Mutations in an antibody Fv directed at a Dietzia timorensis PAS domain-containing protein

Target, possibly a single domain of the full protein: MPMVVFNHQGVIIDVNDAFADVLGRLRGDLLGIPGRDLGFVNVESKLDDALLWLFAGVTESLSVCCQLTSGEGLPVWTEMHMSVSIGRDHSEVLAIVQDRTDEMWDSGSSRDFGS

Starting Fv, heavy and light chains: VH: QVQLVQSGSEVKKPGASVKVSCKASGYTFDSHLLSWVRQAPGQGLEWMGWIAPSLGRAKYGNNLQGRVTVTTDTSTATAYMEVRSLTSDDTAVYYCARDGGRRGDGGMDVWGQGTLVTVSS VL: DVVMTQSPLSLPVTLGQPASISCRSSQSLLHSDGDTFLNWFQQRPGQSPRRLIYKVSNRASGVPDRFSGSGSGTTFTLKISRVEAEDVGIYYCMQETPQGNTFGQGTKVEIK

The site is a target helix bearing Asp49, Leu52, Trp53, Phe55 and Ala56, the following loop through Val58 and Thr59, and a strand from Ser61 to Ser63. Initially the heavy chain meets the helix and Val58, while the light chain reaches from the helix to the strand. Residues are numbered sequentially along each chain, not by an antibody scheme. All structures and binding outcomes here come from computation, not experiment. Each design adds one mutation to the working design, the best so far, and is compared with it.

Design 1. Heavy-chain A52D, in CDR-H2, is predicted to weaken binding greatly. The original alanine grazes target Leu52 and Ala56, and the variant has no reliably modelled complex. A carboxylate beside these nonpolar side chains would probably give up water without finding a charged partner. Alanine stays.

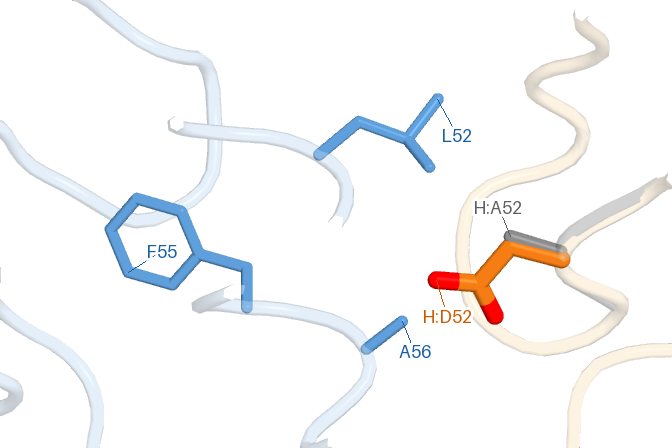
Heavy-chain A52D overlaid on the earlier pose near target Leu52, Phe55 and Ala56, with the old side chain gray, the new one orange and target residues blue. Throughout, dashed lines are the polar contacts of just the one model drawn; the description keeps to bonds found in a majority of the models.

Design 2. With heavy-chain G104A, in CDR-H3, predicted affinity falls sharply. The glycine makes only glancing contact with target Val58, and the alanine variant cannot be placed with confidence. So light a contact does not explain the loss; the loop may lack room for a methyl group or need a backbone shape that favors glycine. The mutation is dropped.

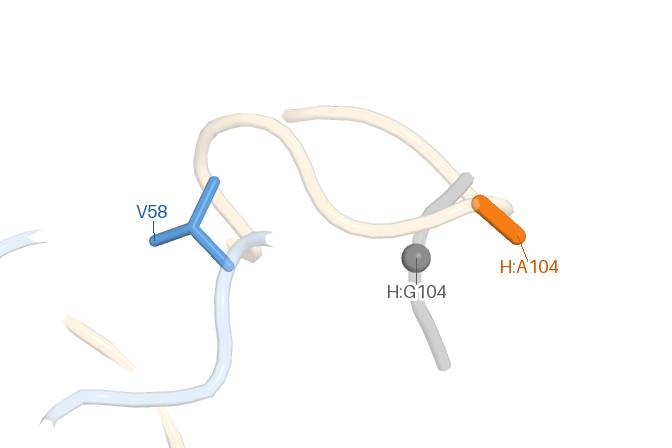
Heavy-chain G104A superposed on the earlier pose, with target Val58.

Design 3. Light-chain T97I, in CDR-L3, leaves predicted binding about the same. Threonine and isoleucine both just brush target Trp53, so the extra hydrocarbon seems to find little to cover. Light-chain Ser32 gains a hydrogen bond to target Ser63 without evident benefit, and the working design is unchanged.

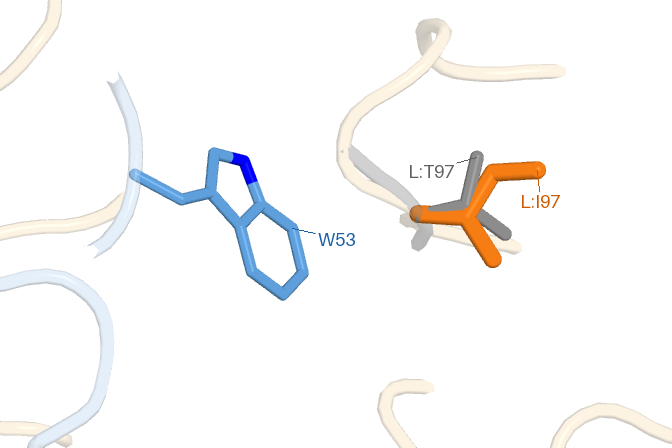
Light-chain T97I beside target Trp53.

Design 4. Light-chain E96R, also in CDR-L3, is predicted to destabilize the complex severely. The glutamate lies against target Trp53, whereas arginine yields no dependable binding arrangement. Although arginine can stack on aromatic rings, its length and reversed charge may disturb the antibody residues around this one. Glutamate is retained.

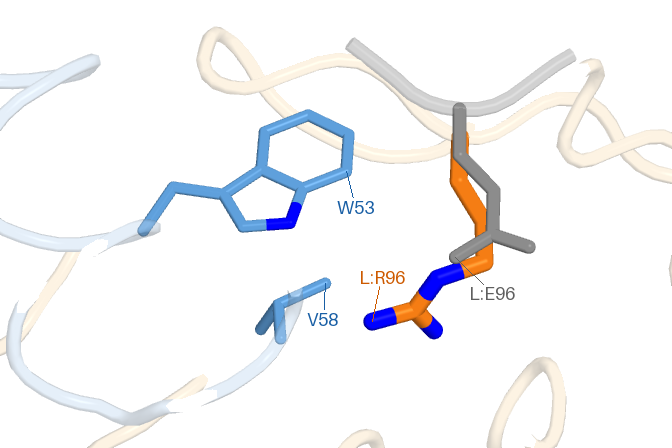
Light-chain E96R with target Trp53 and Val58.

Design 5. After light-chain L30E, in CDR-L1, predicted affinity is essentially level. Leucine skims target Leu62 and Ser63, while glutamate makes no consistent contact, and light-chain Asp33 now rests against target Leu62. The position appears peripheral enough to accept a charge, but the mutation is not adopted.

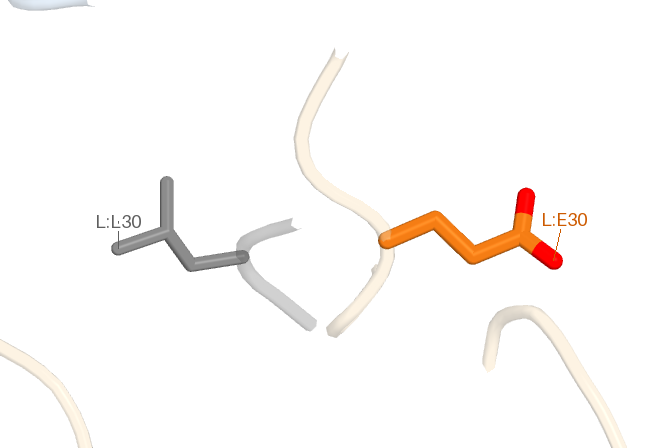
Light-chain L30E, with the earlier binder overlaid on the new pose and no target residue near enough to draw.

Design 6. The design with heavy-chain R57I, in CDR-H2, is predicted to bind far worse. Arginine forms a salt bridge with target Asp48 and leans on target Leu52; with isoleucine, the model settles on no trustworthy complex. Isoleucine could offer nonpolar contact but has neither the charge nor the reach of arginine, and either may matter. Arginine remains.

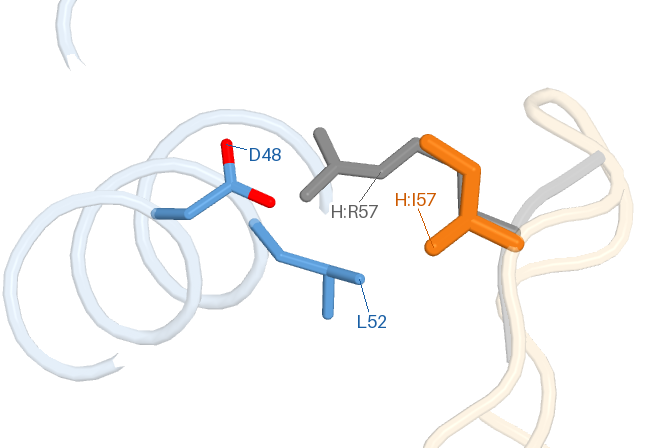
Heavy-chain R57I placed on the earlier pose, with target Asp48 and Leu52.

Design 7. Heavy-chain L33Y, in CDR-H1, brings a steep fall in predicted affinity. Leucine fits against target Ala56 and Val58, an aliphatic patch where the helix gives way to the loop. The tyrosine variant has no well-defined placement, perhaps because its long, rigid ring and hydroxyl cannot fit the same space. Leucine is kept.

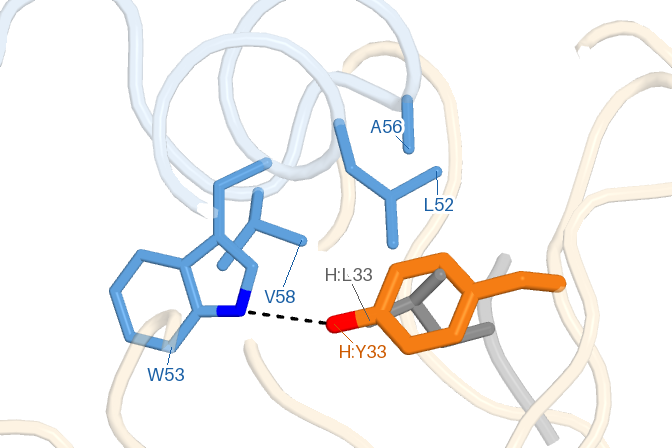
Heavy-chain L33Y among target Leu52, Trp53, Ala56 and Val58.

Design 8. Light-chain S32P, in CDR-L1, is predicted to bind about as well as the working design. Serine donates or accepts hydrogen bonds at target Thr59 and the backbone of target Ser61, while proline has no lasting contact. Such bonds may contribute little when water can replace them. The mutation is not carried forward.

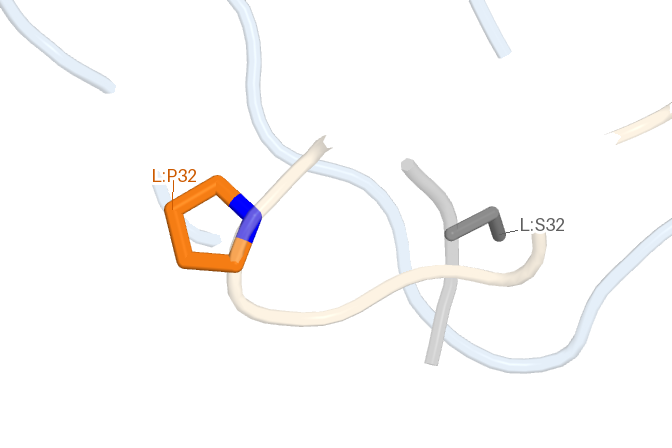
Light-chain S32P, with the earlier binder superposed on the new pose and no target residue within drawing range.

Design 9. Light-chain P98K, in CDR-L3, is predicted to weaken binding drastically. Proline nestles among target Asp49, Ala50, Trp53 and Leu62, and no credible complex emerges with lysine. Despite the nearby aspartate, this recess is largely nonpolar and probably accommodates a long, charged side chain poorly. Proline stays.

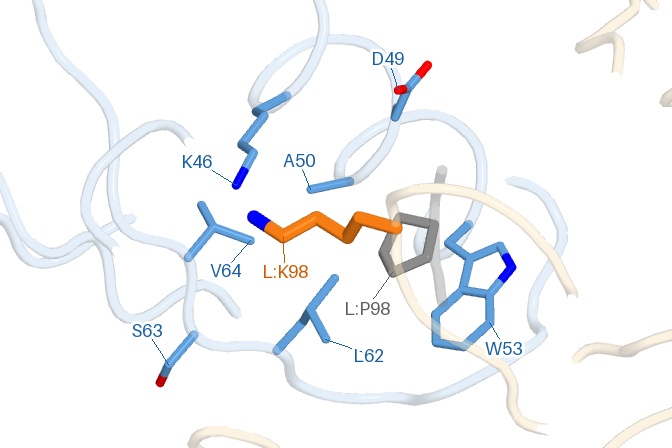
Light-chain P98K overlaid on the earlier pose, with target Lys46, Asp49, Ala50, Trp53, Leu62, Ser63 and Val64.

Design 10. Heavy-chain R102K, in CDR-H3, makes little difference to predicted affinity. Arginine grazes target Gly57, and lysine lightly meets target Phe55, Ala56 and Gly57. Light-chain Pro98 also loses its contact with target Leu62. Either basic side chain appears acceptable at this edge, and the working design keeps arginine.

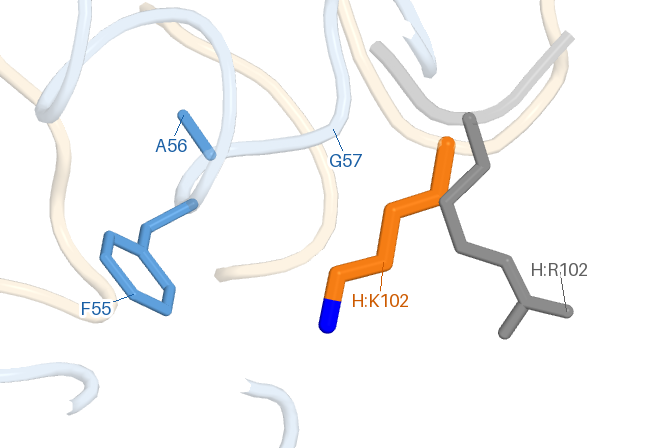
Heavy-chain R102K near target Phe55, Ala56 and Gly57.

Design 11. For heavy-chain W50F, in CDR-H2, the prediction is a strongly destabilized complex. The antibody tryptophan presses against target Trp53, and the phenylalanine variant cannot be positioned reliably. Aromatic character alone is evidently insufficient: the larger indole may be needed to fill the space or support neighboring loops. The mutation is discarded.

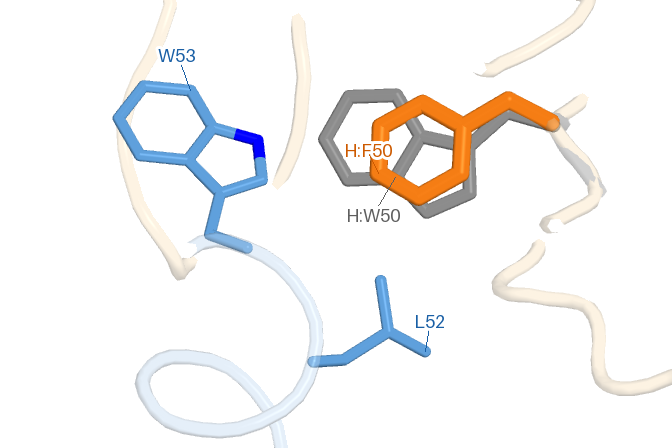
Heavy-chain W50F superposed on the earlier pose, with target Leu52 and Trp53.

Design 12. Light-chain T97S, in CDR-L3, is predicted to strengthen binding. Serine, like threonine, is only marginally in touch with target Trp53. Elsewhere, light-chain Ser32 settles against target Ser63, while light-chain Glu96 loses contact with target Trp53 and light-chain Gln99 loses its hydrogen bond to target Asp49. These shifts do not clearly explain the gain. Since threonine and isoleucine score alike and both branch at the beta carbon, removing that branch may ease the loop. This becomes the working design.

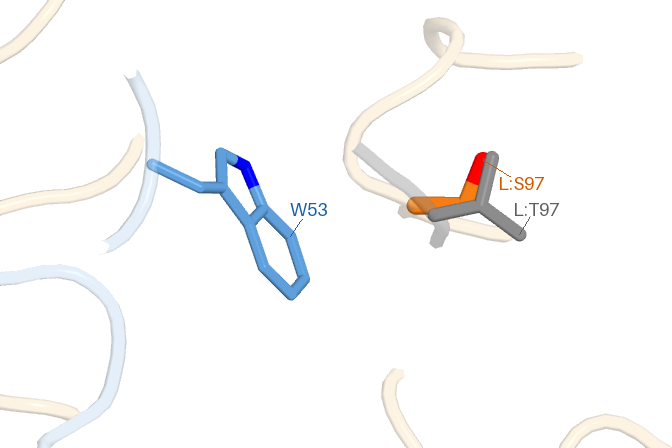
Light-chain T97S beside target Trp53.

Design 13. Predicted affinity falls with heavy-chain L55T, in CDR-H2. In the working design, leucine covers target His8, Leu52 and Phe55, whereas threonine only skims His8. Heavy-chain Leu33 picks up contact with target Leu52, but this apparently does not compensate for a smaller, more polar residue over a hydrophobic patch. Leucine is retained.

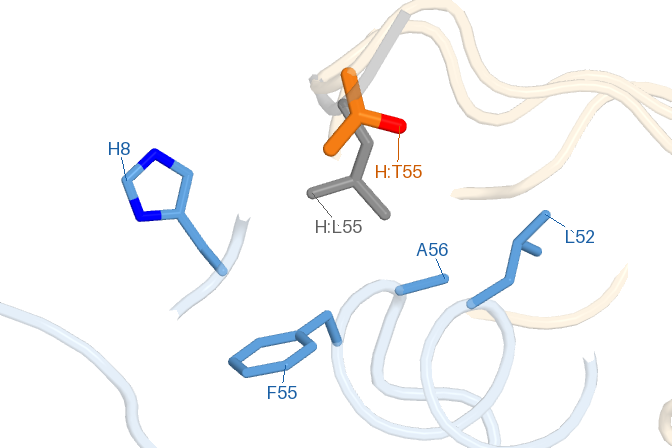
Heavy-chain L55T with target His8, Leu52, Phe55 and Ala56.

Design 14. Heavy-chain L55I, at the same position, has no appreciable effect on predicted binding. Isoleucine sits firmly against target His8 but lacks leucine's contacts with target Leu52 and Phe55. Taken with the threonine result, this suggests that hydrophobic bulk matters more here than those particular contacts. The working design is unchanged.

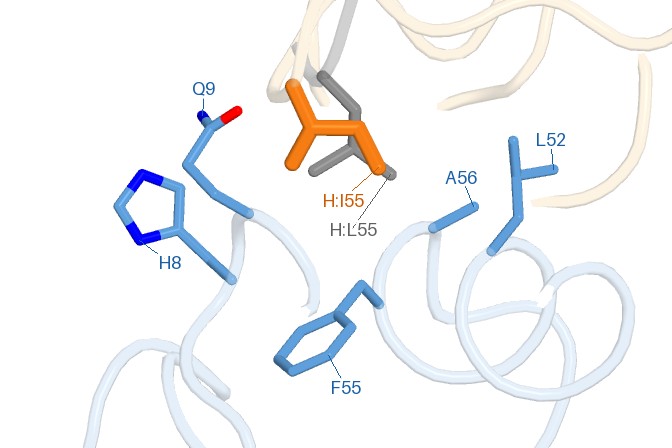
Heavy-chain L55I with target His8, Gln9, Leu52, Phe55 and Ala56.

Design 15. Light-chain H31L, in CDR-L1, is predicted to stabilize the complex. Histidine lies against target Trp53; leucine preserves that contact and extends it to target Leu62. Replacing a polar ring with an aliphatic side chain plausibly suits this nonpolar surface between helix and strand. The mutation joins light-chain T97S in the working design.

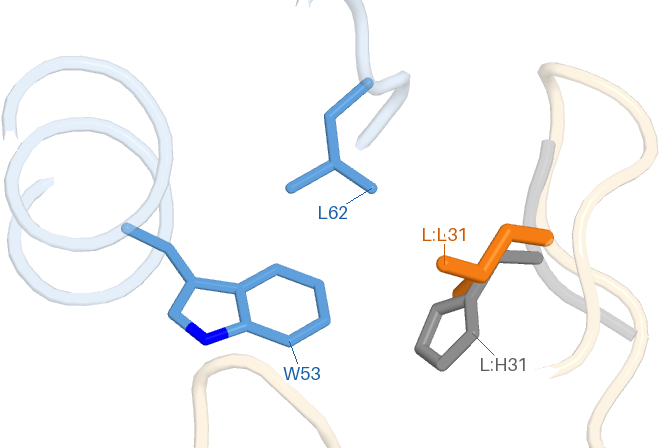
Light-chain H31L with target Trp53 and Leu62.

Design 16. With light-chain P98I, in CDR-L3, predicted affinity holds roughly steady. Proline now contacts target Asp49 and Trp53, and isoleucine meets these as well as target Ala50. Given the earlier lysine result, the position seems to need an uncharged, nonpolar residue more than the proline ring itself. With no clear gain, proline is kept.

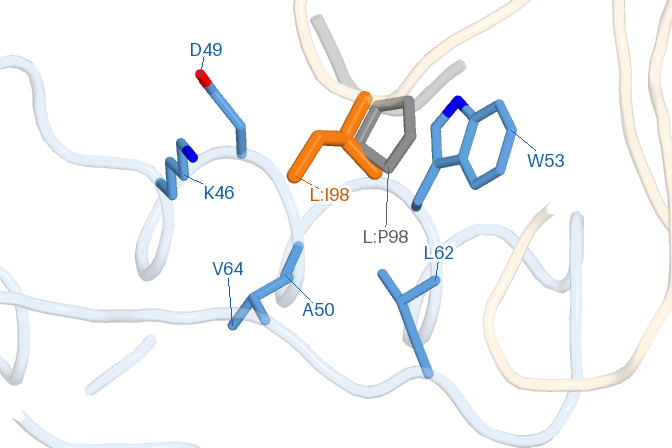
Light-chain P98I among target Lys46, Asp49, Ala50, Trp53, Leu62 and Val64.

Design 17. Light-chain F37Y, in CDR-L1, raises predicted affinity. Phenylalanine rests on target Trp53 and Val58, and tyrosine retains only Trp53. Light-chain Asp33 gains contact with target Thr59, while heavy-chain Arg57 loses contact with target Leu52. No hydrogen bond from the new hydroxyl to the target is seen, so the benefit may come indirectly from a shift in CDR-L1. The mutation is carried forward.

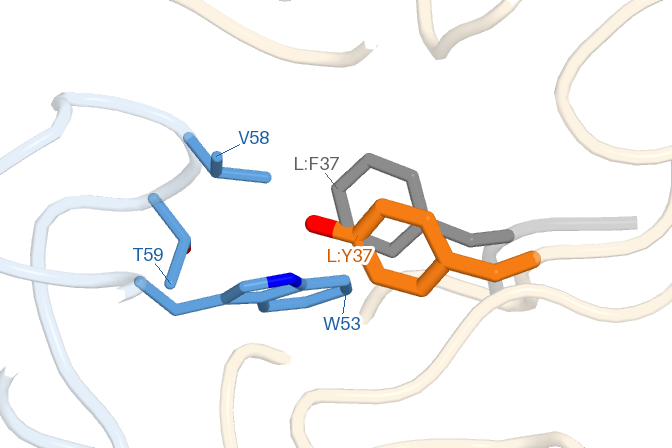
Light-chain F37Y with target Trp53, Val58 and Thr59.

The best design overall combines light-chain H31L+F37Y+T97S with the original heavy chain. It is predicted to bind far better than the starting Fv, and its interface is modelled with confidence.

Final Fv: VH: QVQLVQSGSEVKKPGASVKVSCKASGYTFDSHLLSWVRQAPGQGLEWMGWIAPSLGRAKYGNNLQGRVTVTTDTSTATAYMEVRSLTSDDTAVYYCARDGGRRGDGGMDVWGQGTLVTVSS VL: DVVMTQSPLSLPVTLGQPASISCRSSQSLLLSDGDTYLNWFQQRPGQSPRRLIYKVSNRASGVPDRFSGSGSGTTFTLKISRVEAEDVGIYYCMQESPQGNTFGQGTKVEIK

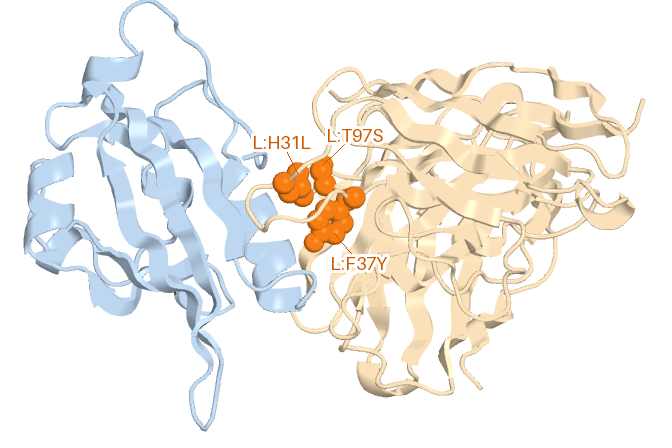
The whole final complex, with the target pale blue, the binder pale orange and side chains that differ from the start shown as orange spheres.

The predictions favor a binder that encloses target Trp53. In the final model, heavy-chain Trp50 and light-chain Leu31, Tyr37, Glu96 and Pro98 all meet this ring, although Leu31 no longer reaches target Leu62. The preferred light-chain residues are leucine over histidine at 31, tyrosine over phenylalanine at 37, a small serine at 97, and nonpolar proline or isoleucine at 98. Along the hydrophobic surface around target Leu52, Phe55, Ala56 and Val58, the heavy chain does best with leucine at 33, tryptophan at 50, alanine at 52, leucine or isoleucine at 55, and glycine at 104.

At the polar margin, heavy-chain Lys59 pairs with target Asp49 in both the starting and final models, though it is never mutated, and light-chain Ser32 and Asp33 finish hydrogen-bonded to the target's Ser63 backbone and Thr59, respectively. Heavy-chain Arg57 is favored over isoleucine, but its role is uncertain: in the final model it lacks the salt bridge to target Asp48 and lies near the like-charged target Arg36. Light-chain 30 and 32 and heavy-chain 102 tolerate the substitutions tried.

The predictions argue against introducing charge at heavy-chain 52 or light-chain 98, reversing it at light-chain 96, adding bulk at heavy-chain 33 or 104, and shrinking heavy-chain 50 or 55.